Interviewer: Which surface does this 67-residue minibinder cover on its target, a bacterial 4-fold beta flower domain-containing protein?

The target sequence is: MSETTLYDRKGRPVAYVVEDGAIHLWTGQAVCYIESDRLYGWNGRHLGWFKDGVLYDGRGLRVGFTRAKCPSATYAEPAKYAKYARYAKYARYAAHAQRPLSTSSSDQDLKDFLQSGKS

The starting binder is: SAFMRIVLKVVNVYEVTGLYDHEDLWILFQREAKKLGFPVTKKEFRRFKRVFKRRAGLPPTPEDDEQ

Here is the predicted structure of the unmutated complex.
Amino acid sequence: MSETTLYDRKGRPVAYVVEDGAIHLWTGQAVCYIESDRLYGWNGRHLGWFKDGVLYDGRGLRVGFTRAKCPSATYAEPAKYAKYARYAKYARYAAHAQRPLSTSSSDQDLKDFLQSGKS
Amino acid sequence: SAFMRIVLKVVNVYEVTGLYDHEDLWILFQREAKKLGFPVTKKEFRRFKRVFKRRAGLPPTPEDDEQ
């Protein structure tokens, strides 16, 4: 099973993407999902974008990374906890207009950004 | 002790992943306690949160004592 780790800018493995596009925190909860290049919360809100291994927040600022794109050396990954979701995904809201994607870092931590997608 | 083994394991997960909100801590506490046969009660979870935050270098909050 292929799962892609999402690291914060300090190289911490915060979450991962599974084959169907769902994003789970390392603690197991499904919090977001990717549909095309768009990142949605489990609550249905459009939160940002995922392009070329980089997560962007709603302002187009970089908030998360795959290993290849991470600006810092990555930590060794601990064992993942069992996956779960408290609720079925909500119907997604309309996506916001595409913003210019920046090379600048978001002020948000990846964990807080992804947790904003919880139902 | 089993309690301290649980605390140290979760501190390591926090130090590596950055995850530590109260829902995450409850999930991790339950999973690690189950592995060691340690009681999963609200009283022990409150104690766990206090010790975890002290060892992780996090400030205490009023929620740490909530029932």

Designer: The patch is mostly loops, with small contributions from strands and a helical stretch. All structures and binding effects here are computed rather than measured, and may be mistaken.

Interviewer: Each variant changes the running best binder and is compared with it. What does E15L, in the first helix, do?

Designer: The start has no reliable pose, so Glu15 has no assignable partner. Computed binding holds about level, and the start stays. Leu15 only grazes the target's Tyr75.

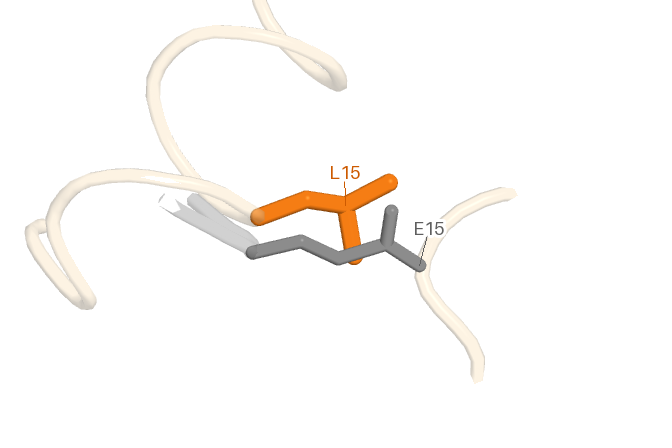
Close-up of E15L, with the old side chain gray and the new one orange; target residues, otherwise blue, are too distant to appear. Each close-up shows one of several predicted models, with close polar atoms joined by dashes; some don't hold up in repeat predictions, and the text doesn't count them.

Interviewer: What about L19S in the loop, E23D in the second helix and P62E in the fourth?

Designer: Their original contacts are likewise unknown. Computed binding goes down. This variant has no dependable placement either, so contacts cannot explain the loss.

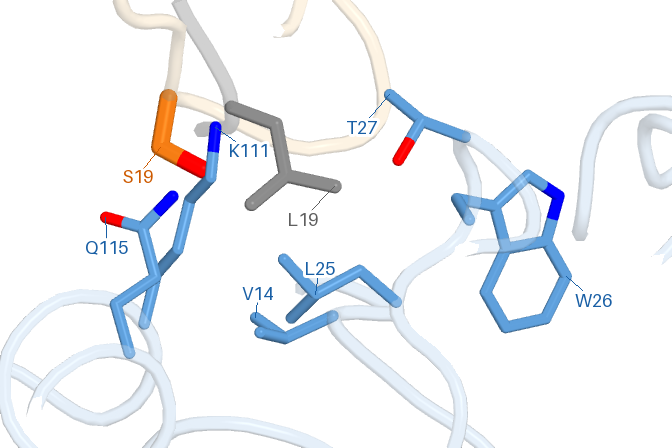
L19S is shown with target residues including Val14, Leu25 and Trp26.

Interviewer: And G18A and L19Q in the loop, with L28V in the second helix?

Designer: Against the start, computed binding goes down again. The pose remains uncertain, and no substitution can be singled out.

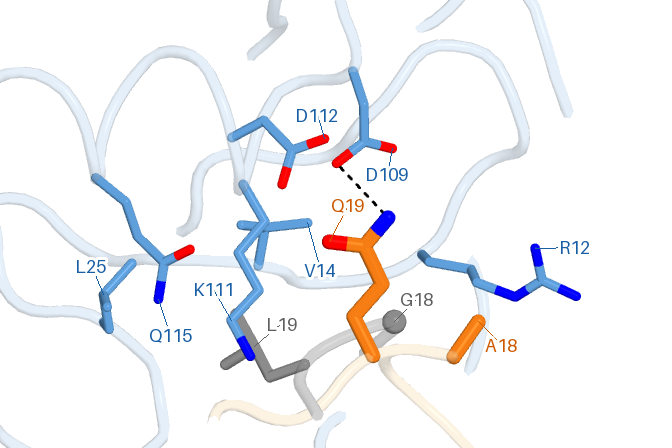
L19Q and G18A appear near the target's Arg12, Val14, Leu25 and Lys111.

Interviewer: How do E15D, Y20F and E32L fare together?

Designer: They shorten one acid, remove the loop tyrosine's hydroxyl and make a second-helix position nonpolar. Computed binding goes down, with no trustworthy interface to interpret.

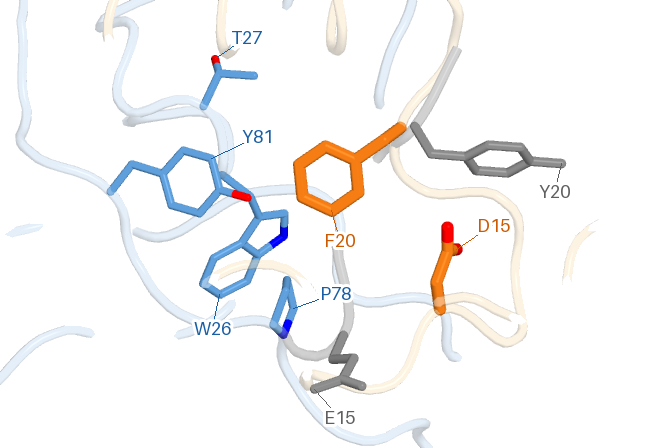
Y20F and E15D are shown by the target's Trp26, Thr27, Pro78 and Tyr81, with the old binder laid onto the new pose.

Interviewer: Suppose the first two helices take V16E, T17Q and L28N?

Designer: With these more polar side chains, computed binding goes down. Losing nonpolar surface might matter, but without a settled pose that is a guess.

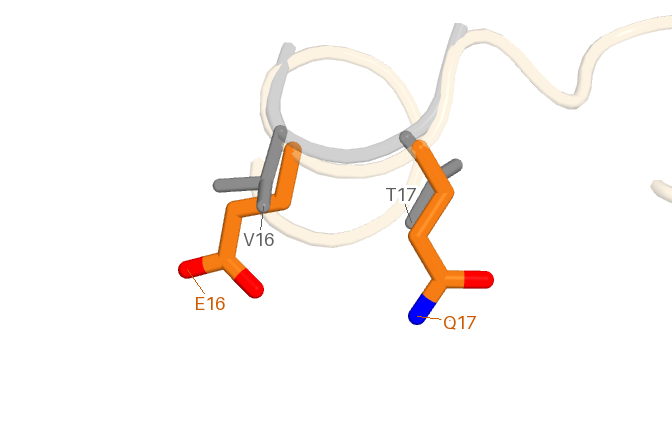
V16E and T17Q are shown with the old binder laid onto the new pose and no target residue in range.

Interviewer: What about E23R, D24E and E32L, all in the second helix?

Designer: That helix becomes less acidic, and computed binding goes down. The placement is still too doubtful to say why, and the start remains the running best.

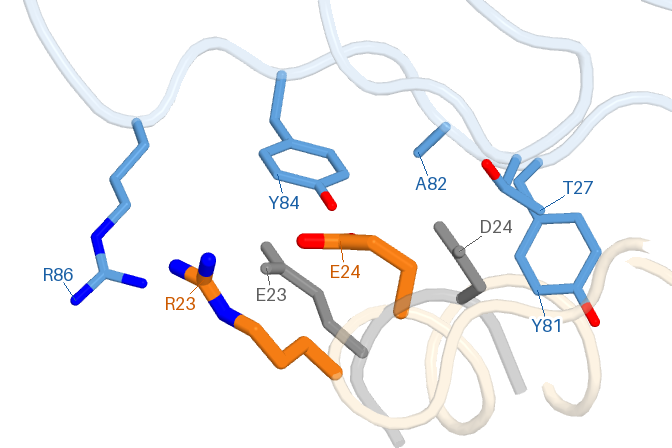
D24E and E23R appear with the target's Thr27, Tyr81, Tyr84 and Arg86, with the old binder laid onto the new pose.

Interviewer: And Y20D alone?

Designer: The binder's Tyr20, with no established partner, becomes a small acid. Computed binding goes up sharply, making this the running best. The binder now has a defined pose, with Asp20 forming a salt bridge to the target's Lys111. Pairing those opposite charges plausibly helps position the loop, though removing the bulky ring may also contribute.

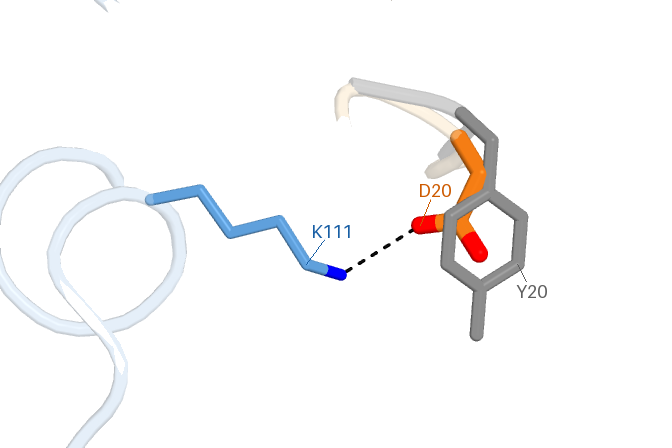
Y20D is shown beside the target's Lys111.

Interviewer: On that background, what do E15L and D21S do?

Designer: Beforehand, Glu15 brushes the target's Arg12 and Tyr75, while Asp21 in the loop hydrogen-bonds to the target's Gln115 and forms a salt bridge with its Lys118. Computed binding goes up, and both substitutions are kept.

Leu15 makes the same faint contacts, Ser21 only skims the old partners, and the backbone of binder Gly18 gains a hydrogen bond to target Lys111. Perhaps the loop settles better, offsetting the lost bonds, but neither substitution can take sole credit.

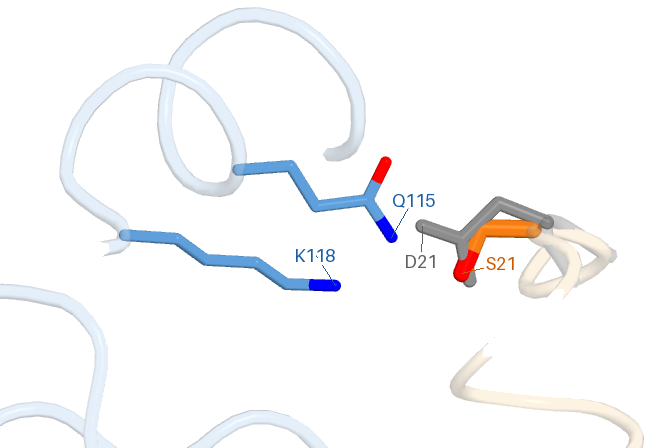
D21S appears with the target's Gln115 and Lys118.

Interviewer: How about G18T, D20E and L28S?

Designer: Gly18 and Asp20 both hold the target's Lys111, and Leu28 rests against its Thr27 and Tyr81. Computed binding goes down steeply, and the pose becomes uncertain. Threonine restricts the backbone more than glycine, glutamate moves the charge outward, and serine offers little packing surface. Any of these could be responsible.

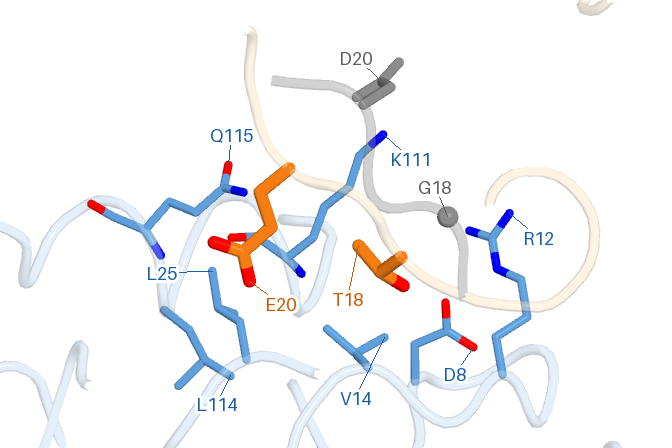
G18T and D20E are shown near the target's Arg12, Val14, Leu25 and Lys111, with the variant laid onto the earlier pose.

Interviewer: What happens with L15D, L19Q and S21D?

Designer: Leu15 and Ser21 touch the target only lightly, whereas Leu19 nestles against its Leu25 and Trp26. Computed binding goes down a long way, and no reliable pose survives. Putting polar glutamine against that hydrophobic pair is a likely cause, although the added acids may share the blame.

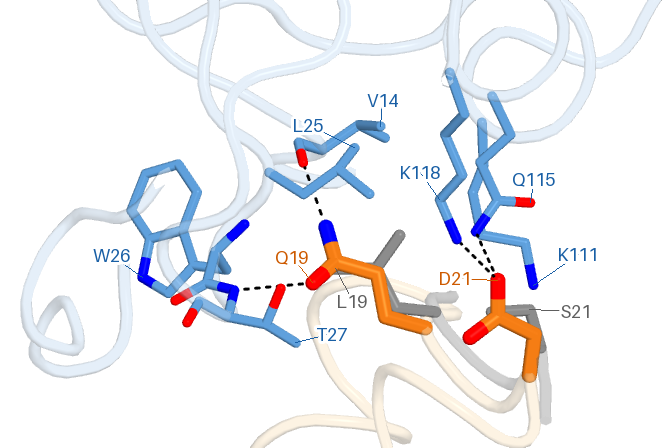
L19Q and S21D appear with target residues including Leu25, Trp26, Gln115 and Lys118.

Interviewer: And V16W by itself?

Designer: Val16, in the first helix, lies against the target's Pro13, Tyr75 and Pro78. Computed binding goes down heavily. Trp16 keeps Tyr75 and Pro78 but loses Pro13. Elsewhere, binder Glu23 gains packing with target Lys118, and binder Arg31 a hydrogen bond to the backbone of target Ala82. The large ring probably fits poorly and shifts the binder in a way those gains cannot repay.

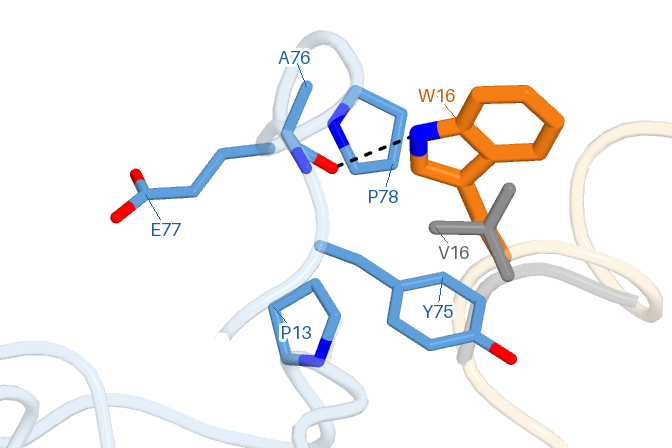
V16W is shown among the target's Pro13, Tyr75, Ala76, Glu77 and Pro78.

Interviewer: What does E32M do?

Designer: Glu32 both leans on the target's Tyr81 and hydrogen-bonds to it. Computed binding goes down by a wide margin. Met32 preserves the packing but not the bond, while binder Arg31 again reaches the backbone of target Ala82. This suggests that the carboxylate matters and that a nonpolar chain of similar length cannot replace it.

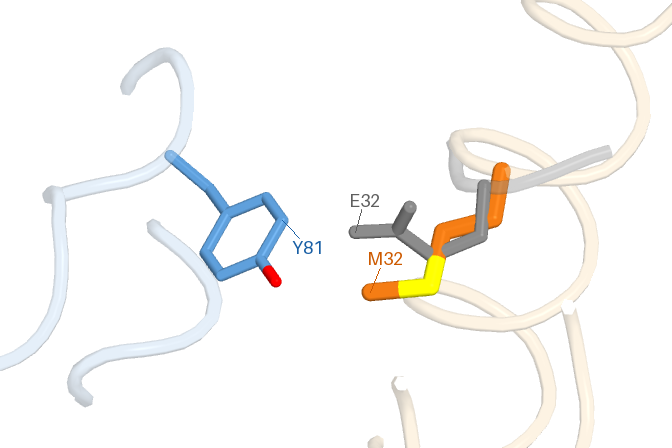
E32M appears beside the target's Tyr81.

Interviewer: What about V16A with E23D?

Designer: Val16 still meets the target's Pro13, Tyr75 and Pro78. Glu23 hydrogen-bonds to the target's Gln29 and pairs with its Arg86 and Lys118. Computed binding goes up, so both substitutions carry forward.

Ala16 retains only Pro78, and Asp23 only the Lys118 salt bridge. However, binder Thr17 now meets target Pro78, and binder Arg31 bonds to the backbone of target Ala82. Shorter side chains may let the helices seat more comfortably, though their separate effects are unknown.

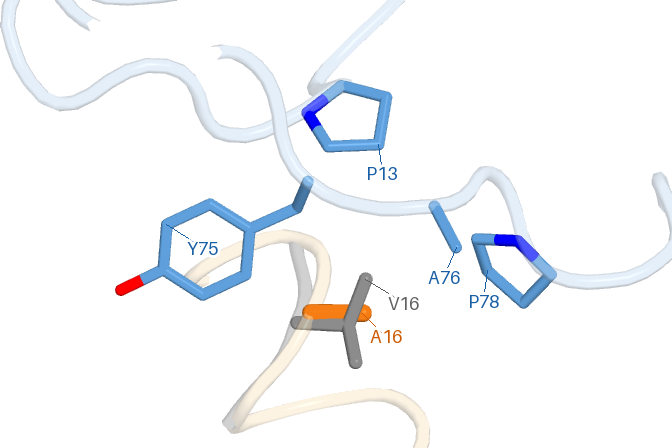
V16A is shown with the target's Pro13, Tyr75, Ala76 and Pro78.

Interviewer: And N12R, R31K and E66L?

Designer: Asn12 in the first helix and Glu66 in the fourth have no lasting contact with the target. Arg31, in the second, touches the target's Tyr81 and bonds to its Ala82 backbone. Computed binding goes up, and all three join the running best.

Lys31 hydrogen-bonds to the target's backbone at Thr27 and Ala82 and lies along its Tyr81 and Tyr84. Binder Asp24 also gains a salt bridge to target Lys118. Lysine seems suited here, offering an amine to backbone carbonyls and a hydrocarbon stem to the rings. Arg12 and Leu66 still lack steady partners, but indirect effects cannot be excluded.

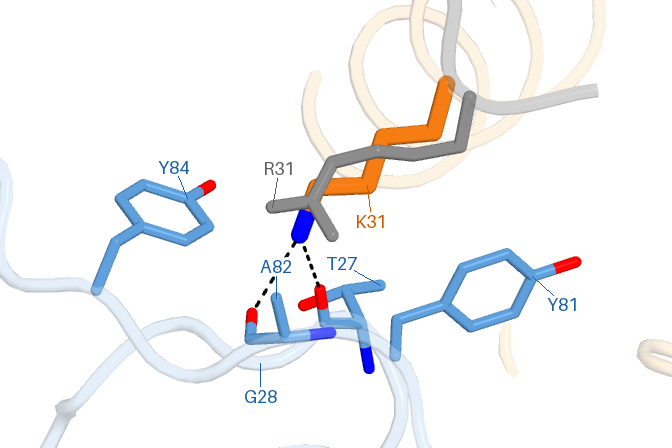
R31K appears among the target's Thr27, Gly28, Tyr81, Ala82 and Tyr84.

Interviewer: How do L28V and E32A compare?

Designer: Leu28 covers the target's Thr27 and Tyr81, and Glu32 packs against and bonds to that same tyrosine. Here computed binding goes down. Val28 reaches only Tyr81, and Ala32 has no steady contact.

Binder Leu19 and Asp24 pick up contacts with target Thr27, but the binder's Val13, Thr17 and Asp24 lose the target's Tyr81, Pro13 and Lys118, respectively. Trimming both side chains probably loosens the fit around Tyr81.

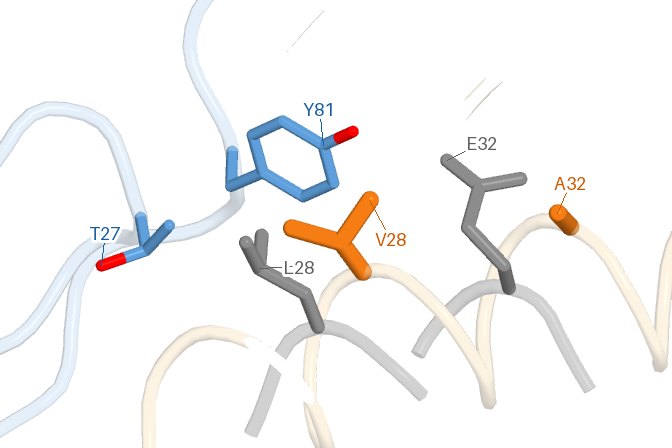
L28V and E32A are shown with the target's Thr27 and Tyr81.

Interviewer: What comes of V13F and I27W?

Designer: Val13, in the first helix, touches the target's Tyr81, and Ile27, in the second, its Thr27 and Tyr84. Computed binding is essentially unchanged, so the running best stands.

Phe13 spreads across the target's Trp26, Thr27, Pro78 and Tyr81. Trp27 keeps Tyr84 and bonds to the Thr27 backbone, and binder Leu19 gains target Val14. Meanwhile, the binder's Asp23 and Asp24 lose salt bridges to the target's Arg86 and Lys118, respectively, and binder Lys31 loses its Thr27 bond. The gains and losses appear to cancel.

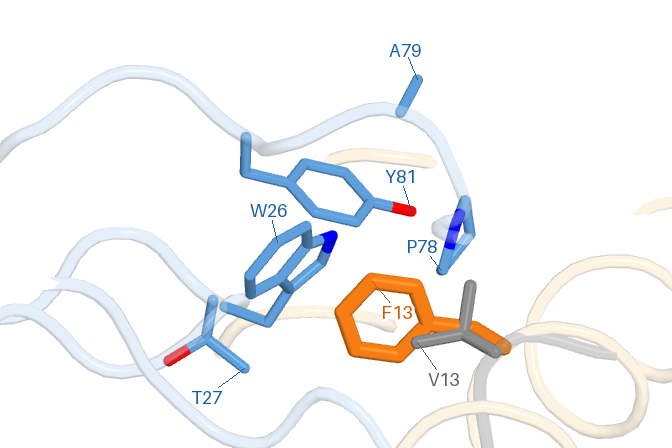
V13F appears with the target's Trp26, Thr27, Pro78, Ala79 and Tyr81.

Interviewer: And V13L, L28D and E32R?

Designer: All three original residues contact the target's Tyr81, with Leu28 also on its Thr27. Computed binding goes down drastically, leaving no credible pose. An acid at a packing position and a reversed charge at a hydrogen-bonding one could each disrupt this cluster, and the larger Leu13 might crowd it.

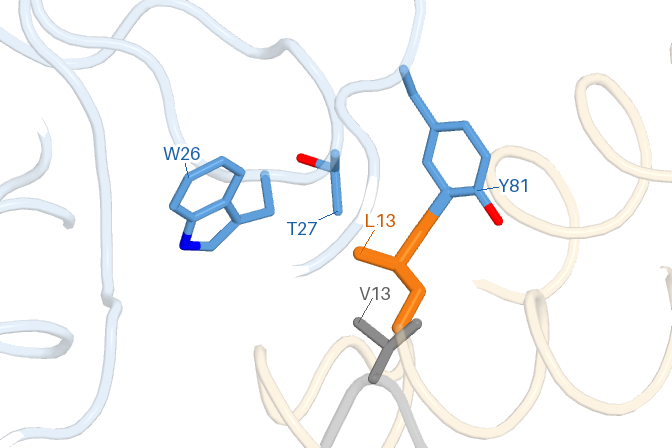
V13L is shown near the target's Trp26, Thr27 and Tyr81.

Interviewer: What about G18Y with D23E?

Designer: Gly18 now just skims the target's Arg12 and Lys111, while Asp23 forms salt bridges with its Arg86 and Lys118. Computed binding goes down sharply, and the binder's placement becomes unclear. Earlier designs hold a pose with Glu23, so suspicion falls on Tyr18 straining or crowding the loop, though this variant does not isolate it.

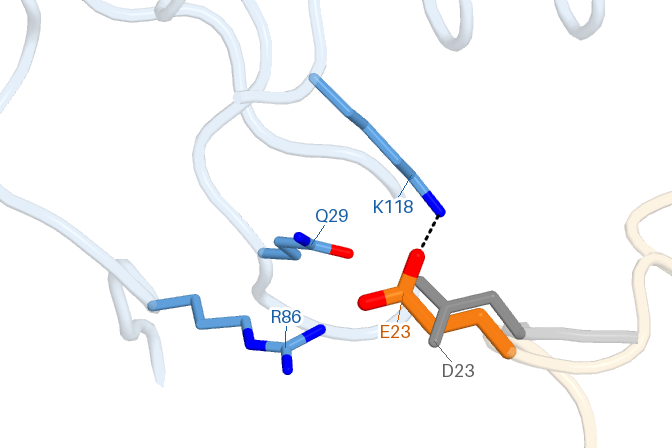
D23E appears with the target's Gln29, Arg86 and Lys118.

Interviewer: Which design is best overall?

Designer: The one carrying N12R, E15L, V16A, Y20D, D21S, E23D, R31K and E66L. Its computed binding is far above the start's, and its interface is confidently predicted.

Its sequence is: SAFMRIVLKVVRVYLATGLDSHDDLWILFQKEAKKLGFPVTKKEFRRFKRVFKRRAGLPPTPEDDLQ

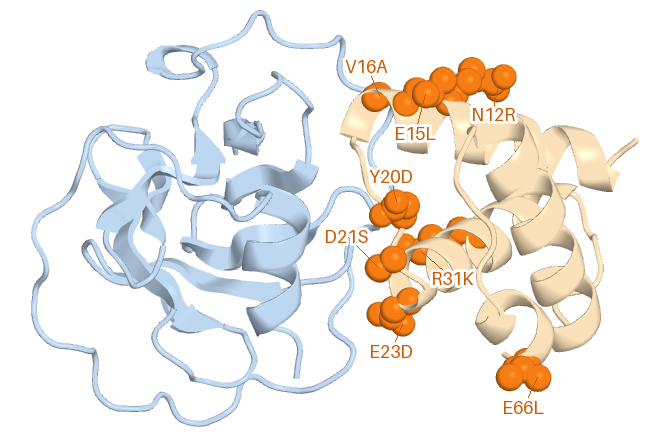
The whole final complex shows the target in pale blue and the binder in pale orange, with side chains that differ from the start as orange spheres.

Interviewer: What does this target want from a binder?

Designer: The predictions favor close packing around the target's Tyr81, supplied by the binder's Val13, Leu28, Lys31 and Glu32. Position 32 appears to need glutamate's hydrogen bond, and lysine at 31 suits the target's nearby backbone. Binder Ile27 extends the nonpolar cover to target Thr27 and Tyr84, and binder Leu19 to target Leu25 and Trp26. The binder's compact Ala16 and Thr17 fit against target Pro78.

They also favor short acids facing the target's positive charges: binder Asp23 toward Arg86 and Lys118, and binder Asp24 toward Lys118. Y20D gives the one large predicted gain, although its salt bridge is not among the final design's main contacts.

They argue against tryptophan at binder position 16 and methionine at 32. Less certainly, since these changes come in groups, they disfavor replacing Gly18 or making Leu19 or Leu28 polar. Extra aromatic packing brings no predicted benefit in the variant where it comes with lost salt bridges.